# Side-chain substitutions at the interface between a minibinder and a gammaproteobacterial thioesterase-domain protein

## The starting design and how it sits

The target is a thioesterase domain-containing protein from Gammaproteobacteria; the sequence shown may be one domain of it. Thioesterases hydrolyse thioester bonds. The binder is a minibinder of 76 residues.

Target sequence: MTSIWKQNTNLAKLNNHRSAGLGDMLDIKIVGRGVNWLLAEMPIAAKHKQPFGIVHGGATAALAETVASVAGWLCVDVKTQAAVGLELNINHLRAVTRGVLTAKATAIHIGRLTQVWQIDIYNLEFKQVSTARLTITVTAKLRDRN

Starting design: MNEFEELEALAKKTKSGKEEDKKAFFDALLELAQDNGMNAVHPLFIALHDLFDAEAIEKGYKDYSAEIEKELEKRK

Modelled complex:
């Protein structure tokens, strides 16, 4: 039985090694990992909201992209490969104004050149907020091209 | 095996309906809550959507959370 994960880092190290960036600015944290899935949370604050007081769809999309991109990165050999987002599609099914959004990225396909992740996002009441699909392209790292 | 894999396996065993399996899952949830706070329990139940339907997840979270909170209060 072969794991999809090529990295054995723990969640604390994973969250601590993230550089400052959009995910950090949005307070996105990785909170769980299973056999073929990764979980992230995004506590809702004013910075996540659009002018009418609901969570901006772009913030929710950033959560989806982040959890699936981290999951994809965990599935490559970081010495020789990079995992790069190619296409995200997302449908927003329920408005949210407060609480915490939780995203589950589940592997659909982990191939040599391509990965496909399903992302489902839930509110604190376990109702589905969004559903998304991320395609990742796996590329060689620049230093290995020399 | 990581912590969530063990908790998922225990959750799956509760489908038997046996009190011993429910207790084992409860004890593991209680330990998770003691070590990490109640905020750690919710994402576990999100992860369970592949194993249980939405109604079971919602009811299970409510029931187990209430019992965990009672037990933690007793231990203060």
């Amino acid at each position: 039985m072969t794991s999809i994960w090529k990295q054995n880092t723990n969640l604390a190290k994973l969250n601590n090694h993230r550089s400052a960036g959009l995910g950090d600015m949005l307070d996105i944290k990785i909170v769980g990992r299973g056999v073929n899935w990764l979980l992230a949370e995004m506590p809702i604050a004013a910075k996540h909201k659009q002018p009418f007081g609901i969570v901006h769809g772009g913030a929710t999309a950033a959560l989806a992209e982040t959890v699936a991109s981290v999951a994809g990165w965990l599935c490559v050999d970081v010495k020789t490969q990079a995992a790069v987002g190619l296409e995200l599609n997302i449908n927003h099914l329920r408005a949210v104004t407060r609480g915490v959004l939780t995203a589950k990225a589940t592997a659909i396909h982990i191939g040599r050149l391509t990965q496909v992740w399903q992302i489902d996002i839930y509110n604190l009441e376990f109702k589905q907020v969004s559903t998304a699909r991320l395609t990742i392209t796996v590329t060689a790292k620049l230093r290995d091209r020399n | 095996m990581n912590e969530f894999e063990e908790l998922e396996a225990l959750a799956k065993k509760t489908k038997s309906g046996k009190e011993e399996d429910k207790k084992a899952f409860f004890d593991a949830l209680l330990e998770l809550a003691q070590d990490n706070g109640m905020n750690a329990v919710h994402p576990l139940f999100i992860a369970l959507h592949d194993l249980f339907d939405a109604e079971a997840i919602e009811k299970g979270y409510k029931d187990y959370s209430a019992e965990i909170e009672k037990e933690l209060e007793k231990r203060k």

Every structure and every affinity outcome below is inferred by computation, and nothing has been measured.

The starting design meets the target through three segments. Its N-terminal loop and helix 1 lie along the target's G32 to W37: N2 hydrogen-bonds to the backbone of R33, F4 rests on G32 and W37, E5 touches G34 and V35, and E8 hydrogen-bonds to W37. Helix 3 covers a mixed surface. There H42 reaches the backbone of L124, F45, I46 and H49 gather around F126, and D50 forms a salt bridge with K104. Helix 4 closes over F126 with I57 and Y61, while E58 pairs with K127. Each design below is compared with the template, meaning the best design up to that point.

## Helix 3 and the N-terminal loop

The first design carries two substitutions on helix 3: N to R at position 39 and H to F at position 49. N39 has no steady contact with the target, while H49 lies against the target's Y122 and F126. Predicted target affinity versus the template: higher. This design becomes the template. R39 now forms a salt bridge with the target's E41, F49 keeps both of the histidine's contacts, and the unchanged E58 also touches F126. The new pairing of opposite charges is a plausible reason, but the two substitutions are not separated here.

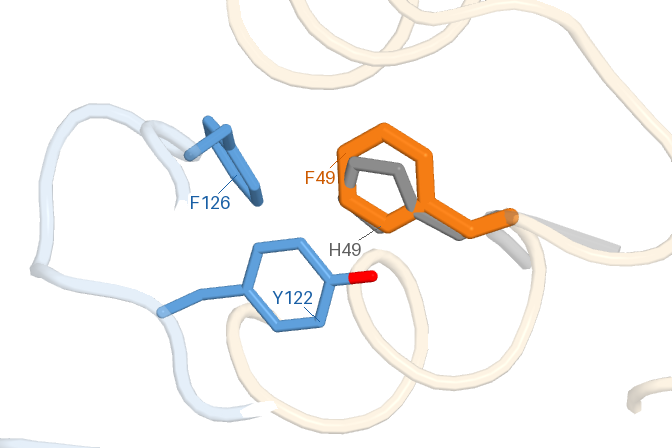
Close-up of H to F at position 49, with the old side chain in gray, the new one in orange and the target's Y122 and F126 in blue. The close-ups each come from a single predicted structure, whose polar contacts are dashed; the text goes by what most predictions agree on, which may be fewer bonds.

The next design combines F to K at position 4, in the N-terminal loop, with Y to V at position 61, on helix 4. F4 covers the target's G32, W37 and L39; Y61 lies on F126. Assessed computationally, this binder underperforms the template by a wide margin, and the template stays. Neither new side chain is placed reliably, so no replacement contacts can be read. A likely factor is that lysine brings charge to a largely nonpolar patch while valine gives up an aromatic ring, though the shares of the two are unknown.

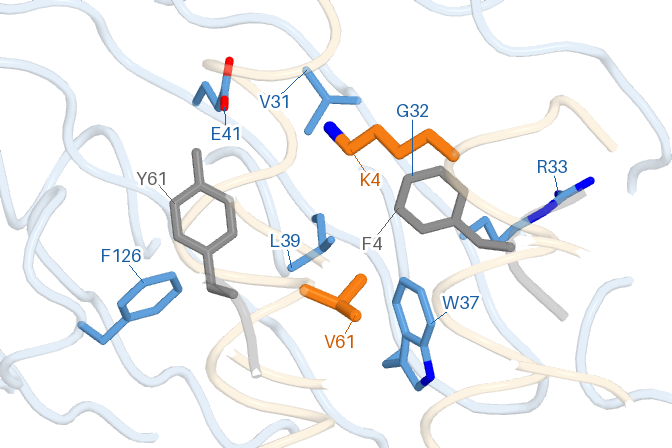
Close-up of F to K at position 4 and Y to V at position 61, laid onto the earlier design's pose, with the target's V31, G32, R33, W37, L39, E41 and F126.

Two helix 3 residues change together in the following design: I to V at position 46 and F to P at position 49. I46 touches the target's T102, Y122 and F126, and F49 shares the last two. Within the binder, this pair of changes is predicted to decrease affinity for the target, and the template is kept. V46 retains all three contacts, whereas P49 has no steady one. The salt bridge from D50 to K104 also disappears, although A47 gains contact with L39 and E58 with E125. Proline's small, non-aromatic side chain may leave the F126 surface less covered, but the pair is not resolved.

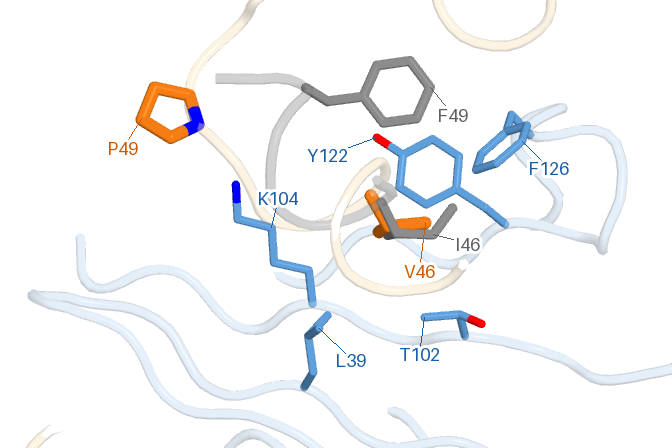
Close-up of I to V at position 46 and F to P at position 49, with the target's L39, T102, K104, Y122 and F126.

## Position 39 and its neighbours on helix 3

A single substitution comes next, R to Y at position 39. The arginine it replaces holds the salt bridge with the target's E41. In silico, R to Y at position 39 should lower affinity for the target, and by a large amount; the template is unchanged. The model finds no dependable placement for Y39. Tyrosine carries no positive charge to pair with E41, which is the simplest explanation.

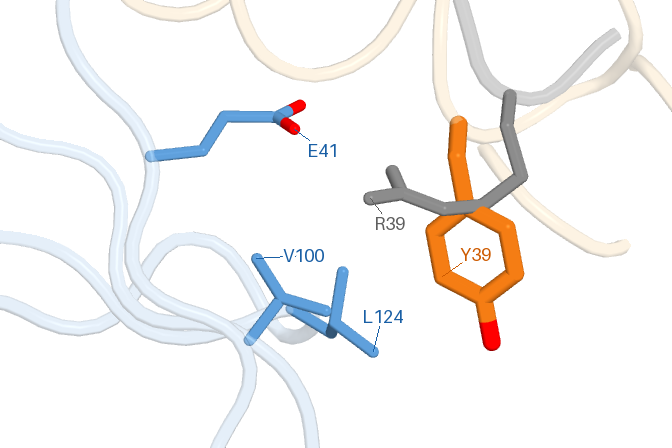
Close-up of R to Y at position 39, with the target's E41, V100 and L124.

Position 39 changes again, now R to L, together with F to Y at position 45. R39 pairs with the target's E41, and F45 lies on F126. The two substitutions, compared with the template, are predicted to reduce affinity for the target strongly, so the template remains. Neither L39 nor Y45 settles into a trustworthy position. Leucine, like tyrosine, cannot replace the charge pairing with E41; whether the added hydroxyl at position 45 also matters cannot be told from this pair.

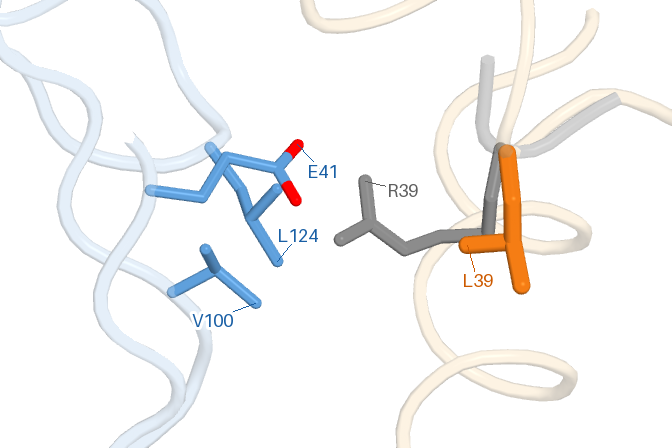
Close-up of R to L at position 39, with the target's E41, V100 and L124.

## Helix 4 over F126, and the polar contacts at positions 2 and 42

On helix 4, this design makes I to W at position 57 and Y to L at position 61. Both original residues rest against the target's F126. With these substitutions, the overall complex is predicted to be much more loosely bound, and the template is retained. The model cannot fix either new side chain against the target. Tryptophan is much larger than isoleucine, and leucine lacks tyrosine's ring, so size and lost aromaticity are both candidates.

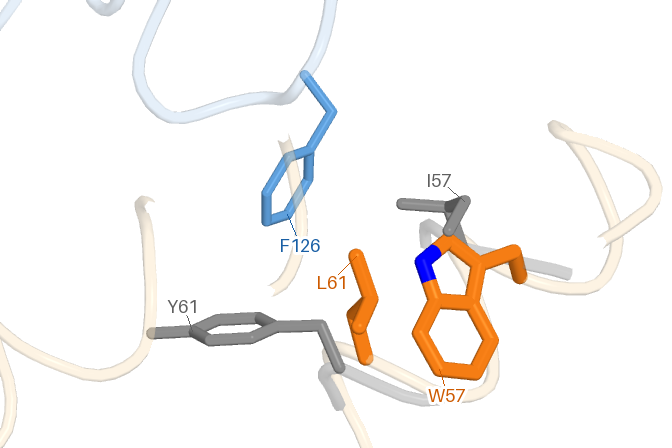
Close-up of I to W at position 57 and Y to L at position 61, with the target's F126.

The next pair is N to Q at position 2, in the loop, and H to L at position 42, on helix 3. N2 touches the target's R33 and hydrogen-bonds to its backbone; H42 hydrogen-bonds to the backbone of L124 and lies against L124 and F126. Predicted target affinity versus the template: far lower. The template stays. Q2 makes only faint contact with L11, V31 and R33, while L42 keeps its nonpolar contacts but not the hydrogen bond. M1 newly touches N10 and L11. Loss of polar contacts at both sites is the likely reason, with no way to divide it between them.

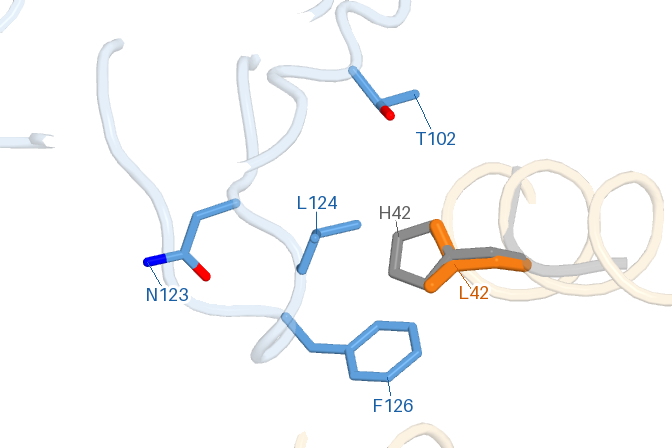
Close-up of H to L at position 42, with the target's T102, N123, L124 and F126.

## Position 43 and the outer part of helix 4

One residue changes in this design, P to H at position 43 on helix 3. The proline touches only the target's V31. Assessed as a model, the binder outperforms the template by a large margin and becomes the new template. H43 keeps the contact with V31, adds one with L39 and hydrogen-bonds to E41; M1 also reaches L11. A polar side chain facing acidic E41 may help, though simply removing the proline could matter too.

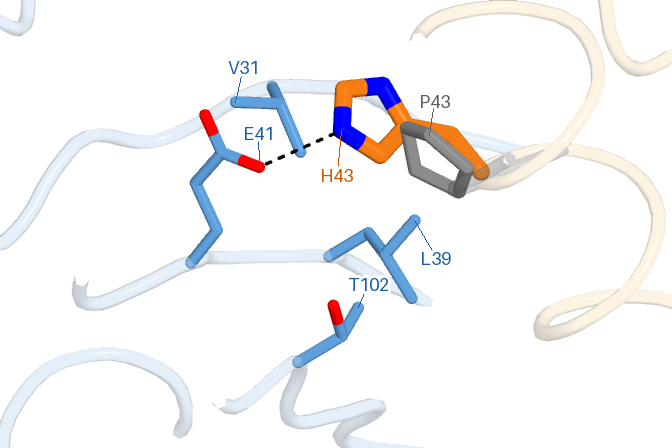
Close-up of P to H at position 43, with the target's V31, L39, E41 and T102.

Two helix 4 residues away from the interface are altered next: S to A at position 65 and E to K at position 69. Neither original residue has a steady contact with the target. Within the binder, these changes are predicted to decrease affinity for the target, and the template is kept. The new residues make no steady contact either. The one recorded difference is that M1 no longer touches the target's L11, which does not explain the result convincingly.

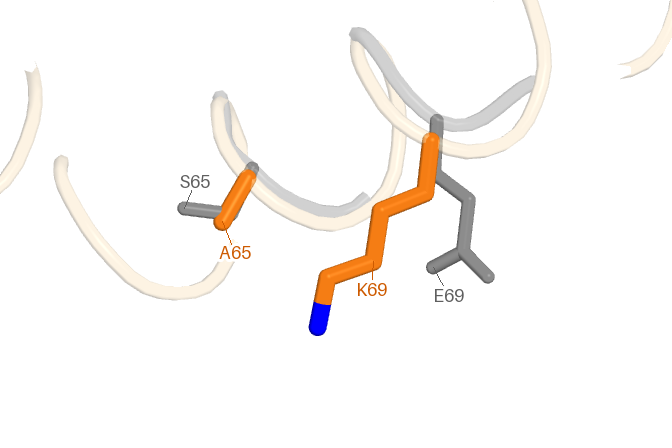
Close-up of S to A at position 65 and E to K at position 69, with no target residue close enough to be drawn.

Helix 3 is revisited with H to A at position 43 and F to L at position 49. H43 touches the target's V31 and L39 and hydrogen-bonds to E41; F49 lies on Y122 and F126. In silico, the pair should not alter affinity for the target appreciably, and the template does not change. A43 has only slight contact with V31, L39 and E41, L49 retains both of its partners, and A47 now touches L39. The histidine's contacts may therefore not be essential, unless the leucine compensates for their loss.

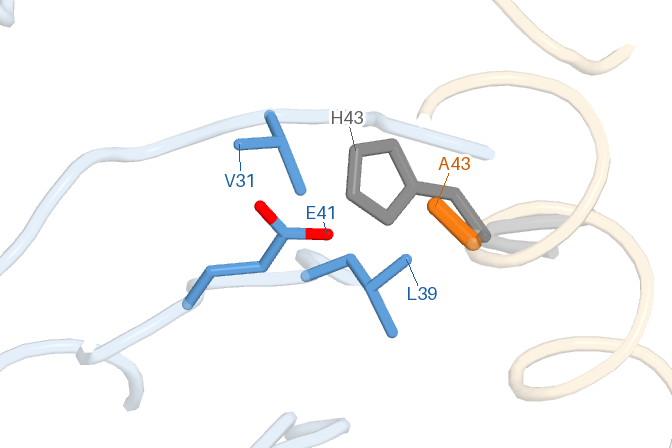
Close-up of H to A at position 43, with the target's V31, L39 and E41.

## Position 47 and its surroundings

This design joins A to G at position 47, on helix 3, with E to K at position 58, on helix 4. A47 touches the target's W37 and its backbone hydrogen-bonds to K104. E58 touches F126 and forms a salt bridge with K127. The pair, compared with the template, is predicted to enhance affinity for the target, and this design is carried forward as the template. G47 keeps the backbone hydrogen bond, and K58 still touches F126 but now sits near the like-charged K127. Elsewhere, E3 touches R33, and E8 touches V35 and hydrogen-bonds to its backbone. The charge change alone would argue against a gain, so the contacts gained near the N-terminus are the likelier source, whichever substitution prompts them.

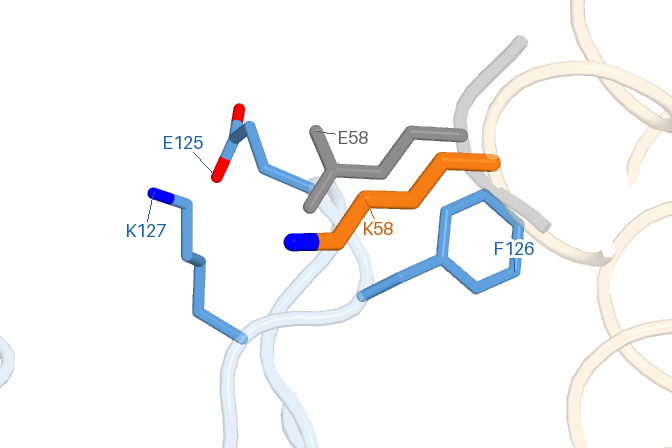
Close-up of E to K at position 58, with the target's E125, F126 and K127.

The following design makes F to W at position 4 and F to S at position 49. F4 covers the target's G32, R33 and W37 and shares a backbone-to-backbone hydrogen bond with R33; F49 rests on Y122 and F126. With both substitutions, the overall complex is predicted to be far more loosely bound, and the template stands. W4 touches the same three residues but loses that hydrogen bond, and S49 hydrogen-bonds to K104 instead of covering the aromatic pair. N2 and E3 also lose their links to R33, despite new contacts from H43 and I46 to L39 and from the backbone of G47 to W37. Tryptophan's greater size may disturb the loop, but this pair alone cannot show it.

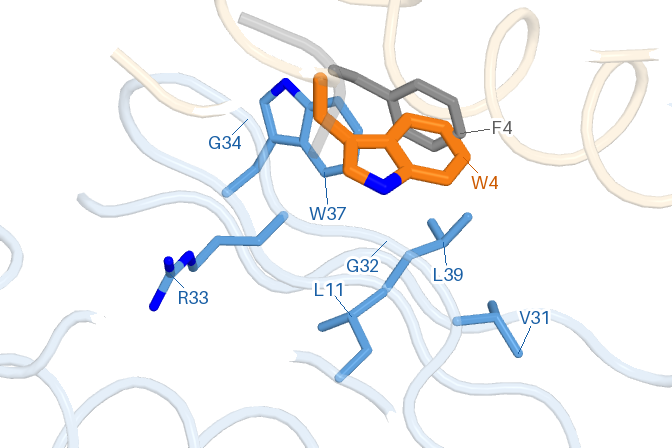
Close-up of F to W at position 4, with the target's L11, V31, G32, R33, G34, W37 and L39.

Position 47 now changes alone, G to V. The glycine's recorded contact is its backbone hydrogen bond to the target's K104. Predicted target affinity versus the template: lower. The template is not replaced. V47 keeps that bond and adds contact with W37, and H43 reaches L39. However, E3 loses its contact and salt bridge with R33, and N2 exchanges a backbone-to-backbone hydrogen bond with R33 for one from its side chain. The added bulk may push the nearby contacts out of place.

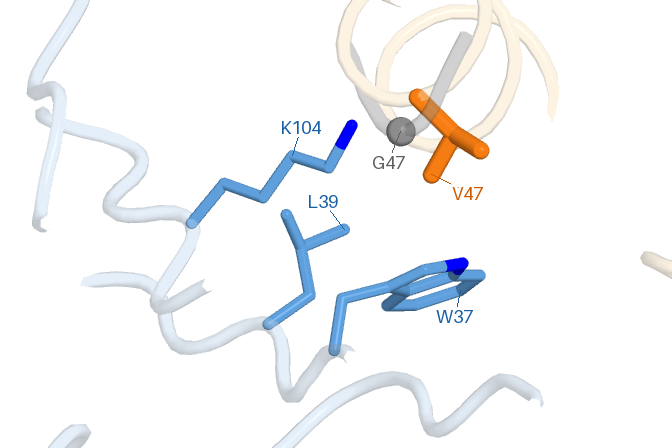
Close-up of G to V at position 47, with the target's W37, L39 and K104.

On helix 2, E to K at position 31 is tested by itself. E31 has no steady contact with the target. Assessed in the model, this binder performs like the template, which is retained. K31 makes no steady contact either, and the only change noted is M1 touching the target's I30. A site this remote from the interface has little direct means of affecting it.

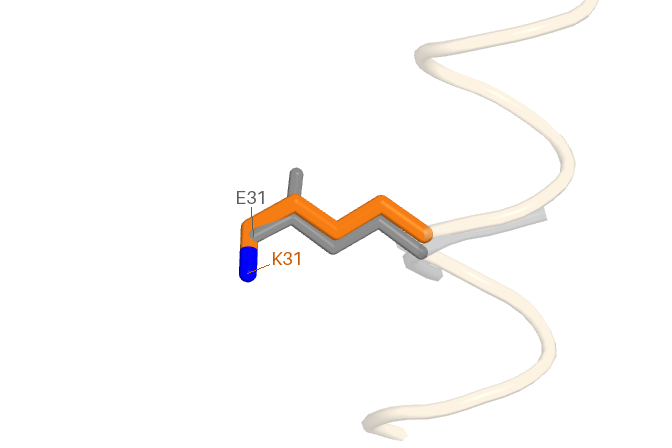
Close-up of E to K at position 31, with no target residue close enough to be drawn.

F to S at position 49 returns, this time alone. F49 lies on the target's Y122 and F126. Within the binder, this change is not predicted to alter affinity for the target, and the template stays in place. S49 gives up both aromatic contacts and hydrogen-bonds to K104, while R39 loses a hydrogen bond to T102. The new polar contact may offset the lost nonpolar ones. By inference, W4 is the more damaging member of the earlier pair that shared this serine.

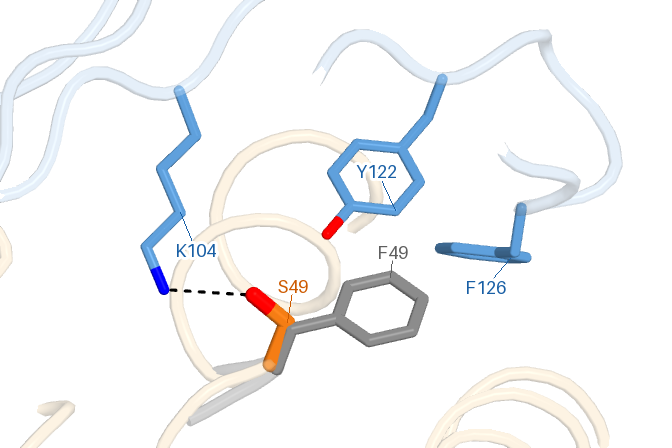
Close-up of F to S at position 49, with the target's K104, Y122 and F126.

A larger residue is placed at position 47 next, G to F. The template's glycine offers the target's K104 a backbone hydrogen bond and no side chain. In silico, G to F at position 47 should lower affinity for the target greatly, and the template is unchanged. F47 has no position the model can support. As with valine, size is the probable obstacle, and phenylalanine is larger still.

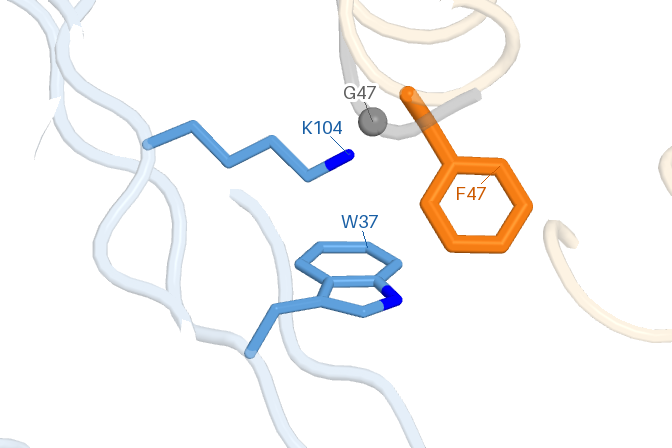
Close-up of G to F at position 47, with the target's W37 and K104.

## Helix 1 at position 8, with helix 3

This design pairs E to F at position 8, on helix 1, with F to Y at position 49. E8 touches the target's V35 and W37, hydrogen-bonding to the backbone of the first and to the second; F49 lies on Y122 and F126. The pair, compared with the template, is predicted to reduce affinity for the target severely, so the template is kept. F8 touches only W37, and Y49 only Y122. N2 and E3 lose their links to R33, while I46 gains L39 and K104 and D50 hydrogen-bonds to W37. Phenylalanine cannot supply the glutamate's polar contacts, a probable but unisolated cause.

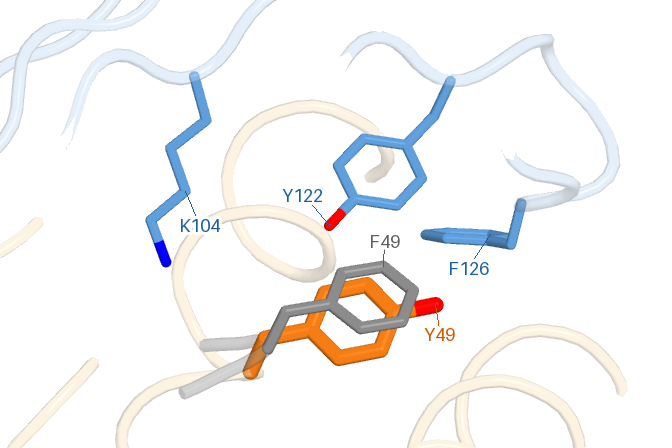
Close-up of F to Y at position 49, with the target's K104, Y122 and F126.

Position 47 is then given the largest side chain of all, G to W. The residue replaced contributes its backbone hydrogen bond to the target's K104. With W at position 47, the overall complex is predicted to be far more loosely bound, and the template holds. The model cannot place W47 with any confidence. Its bulk fits the pattern already seen with valine and phenylalanine.

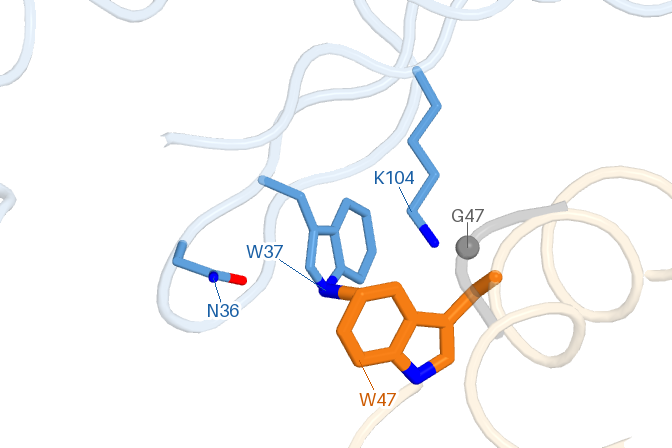
Close-up of G to W at position 47, with the target's N36, W37 and K104.

Position 8 changes once more, E to I, again alongside F to Y at position 49. E8 holds its polar contacts with the target's V35 backbone and W37, and F49 covers Y122 and F126. Predicted target affinity versus the template: far lower. The template is not displaced. I8 keeps contact with W37 alone. Y49 retains both partners and hydrogen-bonds to the backbone of F126, and I46 gains contact and a backbone hydrogen bond with K104, yet N2 and E3 again lose their links to R33. Isoleucine, like phenylalanine, lacks the glutamate's polar group, which may outweigh these gains.

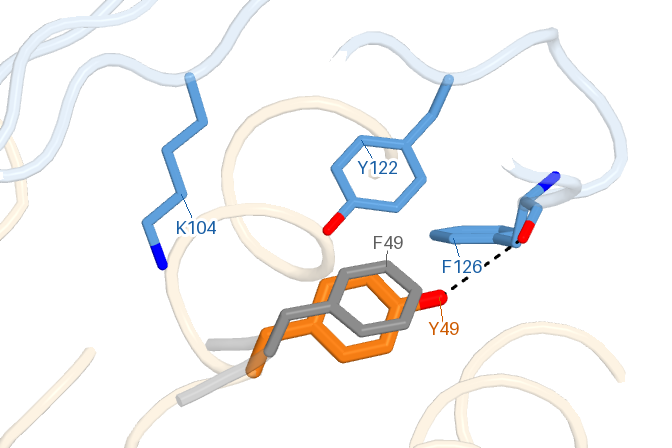
Close-up of F to Y at position 49, with the target's K104, Y122 and F126.

## The final design and what this target wants from a binder

The overall best is the design that introduced G47 and K58. It differs from the start by R39, H43, G47, F49 and K58, and its predicted affinity is far higher than that of the starting design.

Final design: MNEFEELEALAKKTKSGKEEDKKAFFDALLELAQDNGMRAVHHLFIGLFDLFDAEAIKKGYKDYSAEIEKELEKRK

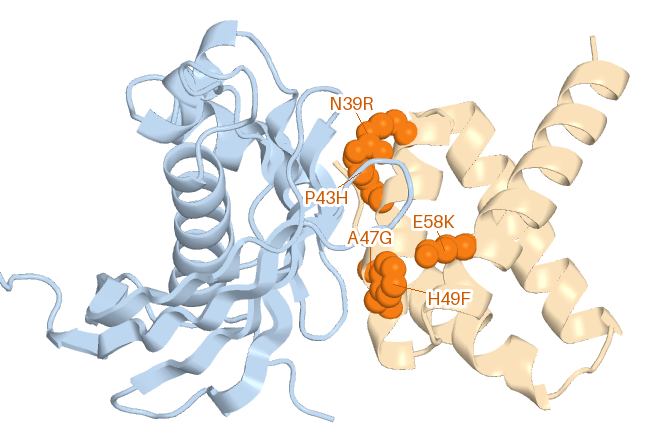
The whole final complex, with the target in pale blue, the binder in pale orange and the side chains that differ from the start as orange spheres.

The predictions favor a binder that matches three kinds of surface on this target.

Facing E41, they favor a positive charge at position 39: tyrosine alone is costly there, and leucine fails alongside another change. At position 43, histidine is much better than proline, but alanine paired with L49 does about as well, so the histidine's own contacts may not be essential.

Along G32 to W37, they favor phenylalanine at position 4, where lysine and tryptophan both appear in much weaker designs, and glutamate at position 8, where two nonpolar replacements do poorly, each beside Y49. Position 47 wants almost no side chain: valine, phenylalanine and tryptophan each lower the predicted affinity on their own.

Around L124 and F126, the best design keeps H42, F45, I46, I57 and Y61, a mostly nonpolar group with one polar link to the L124 backbone. Changes at these positions were tried only in pairs, so their separate weights are unknown. Position 49 is more forgiving, since serine alone matches phenylalanine. Lysine at position 58 is acceptable in the best design despite K127 nearby, but its own effect is not isolated.

The predictions therefore advise against bulk at position 47, loss of charge at position 39, and loss of the polar contacts at position 8. Positions without target contact deserve some care too: lysine at position 31 is neutral, yet the paired changes at positions 65 and 69 lower the predicted affinity for reasons the contacts do not reveal.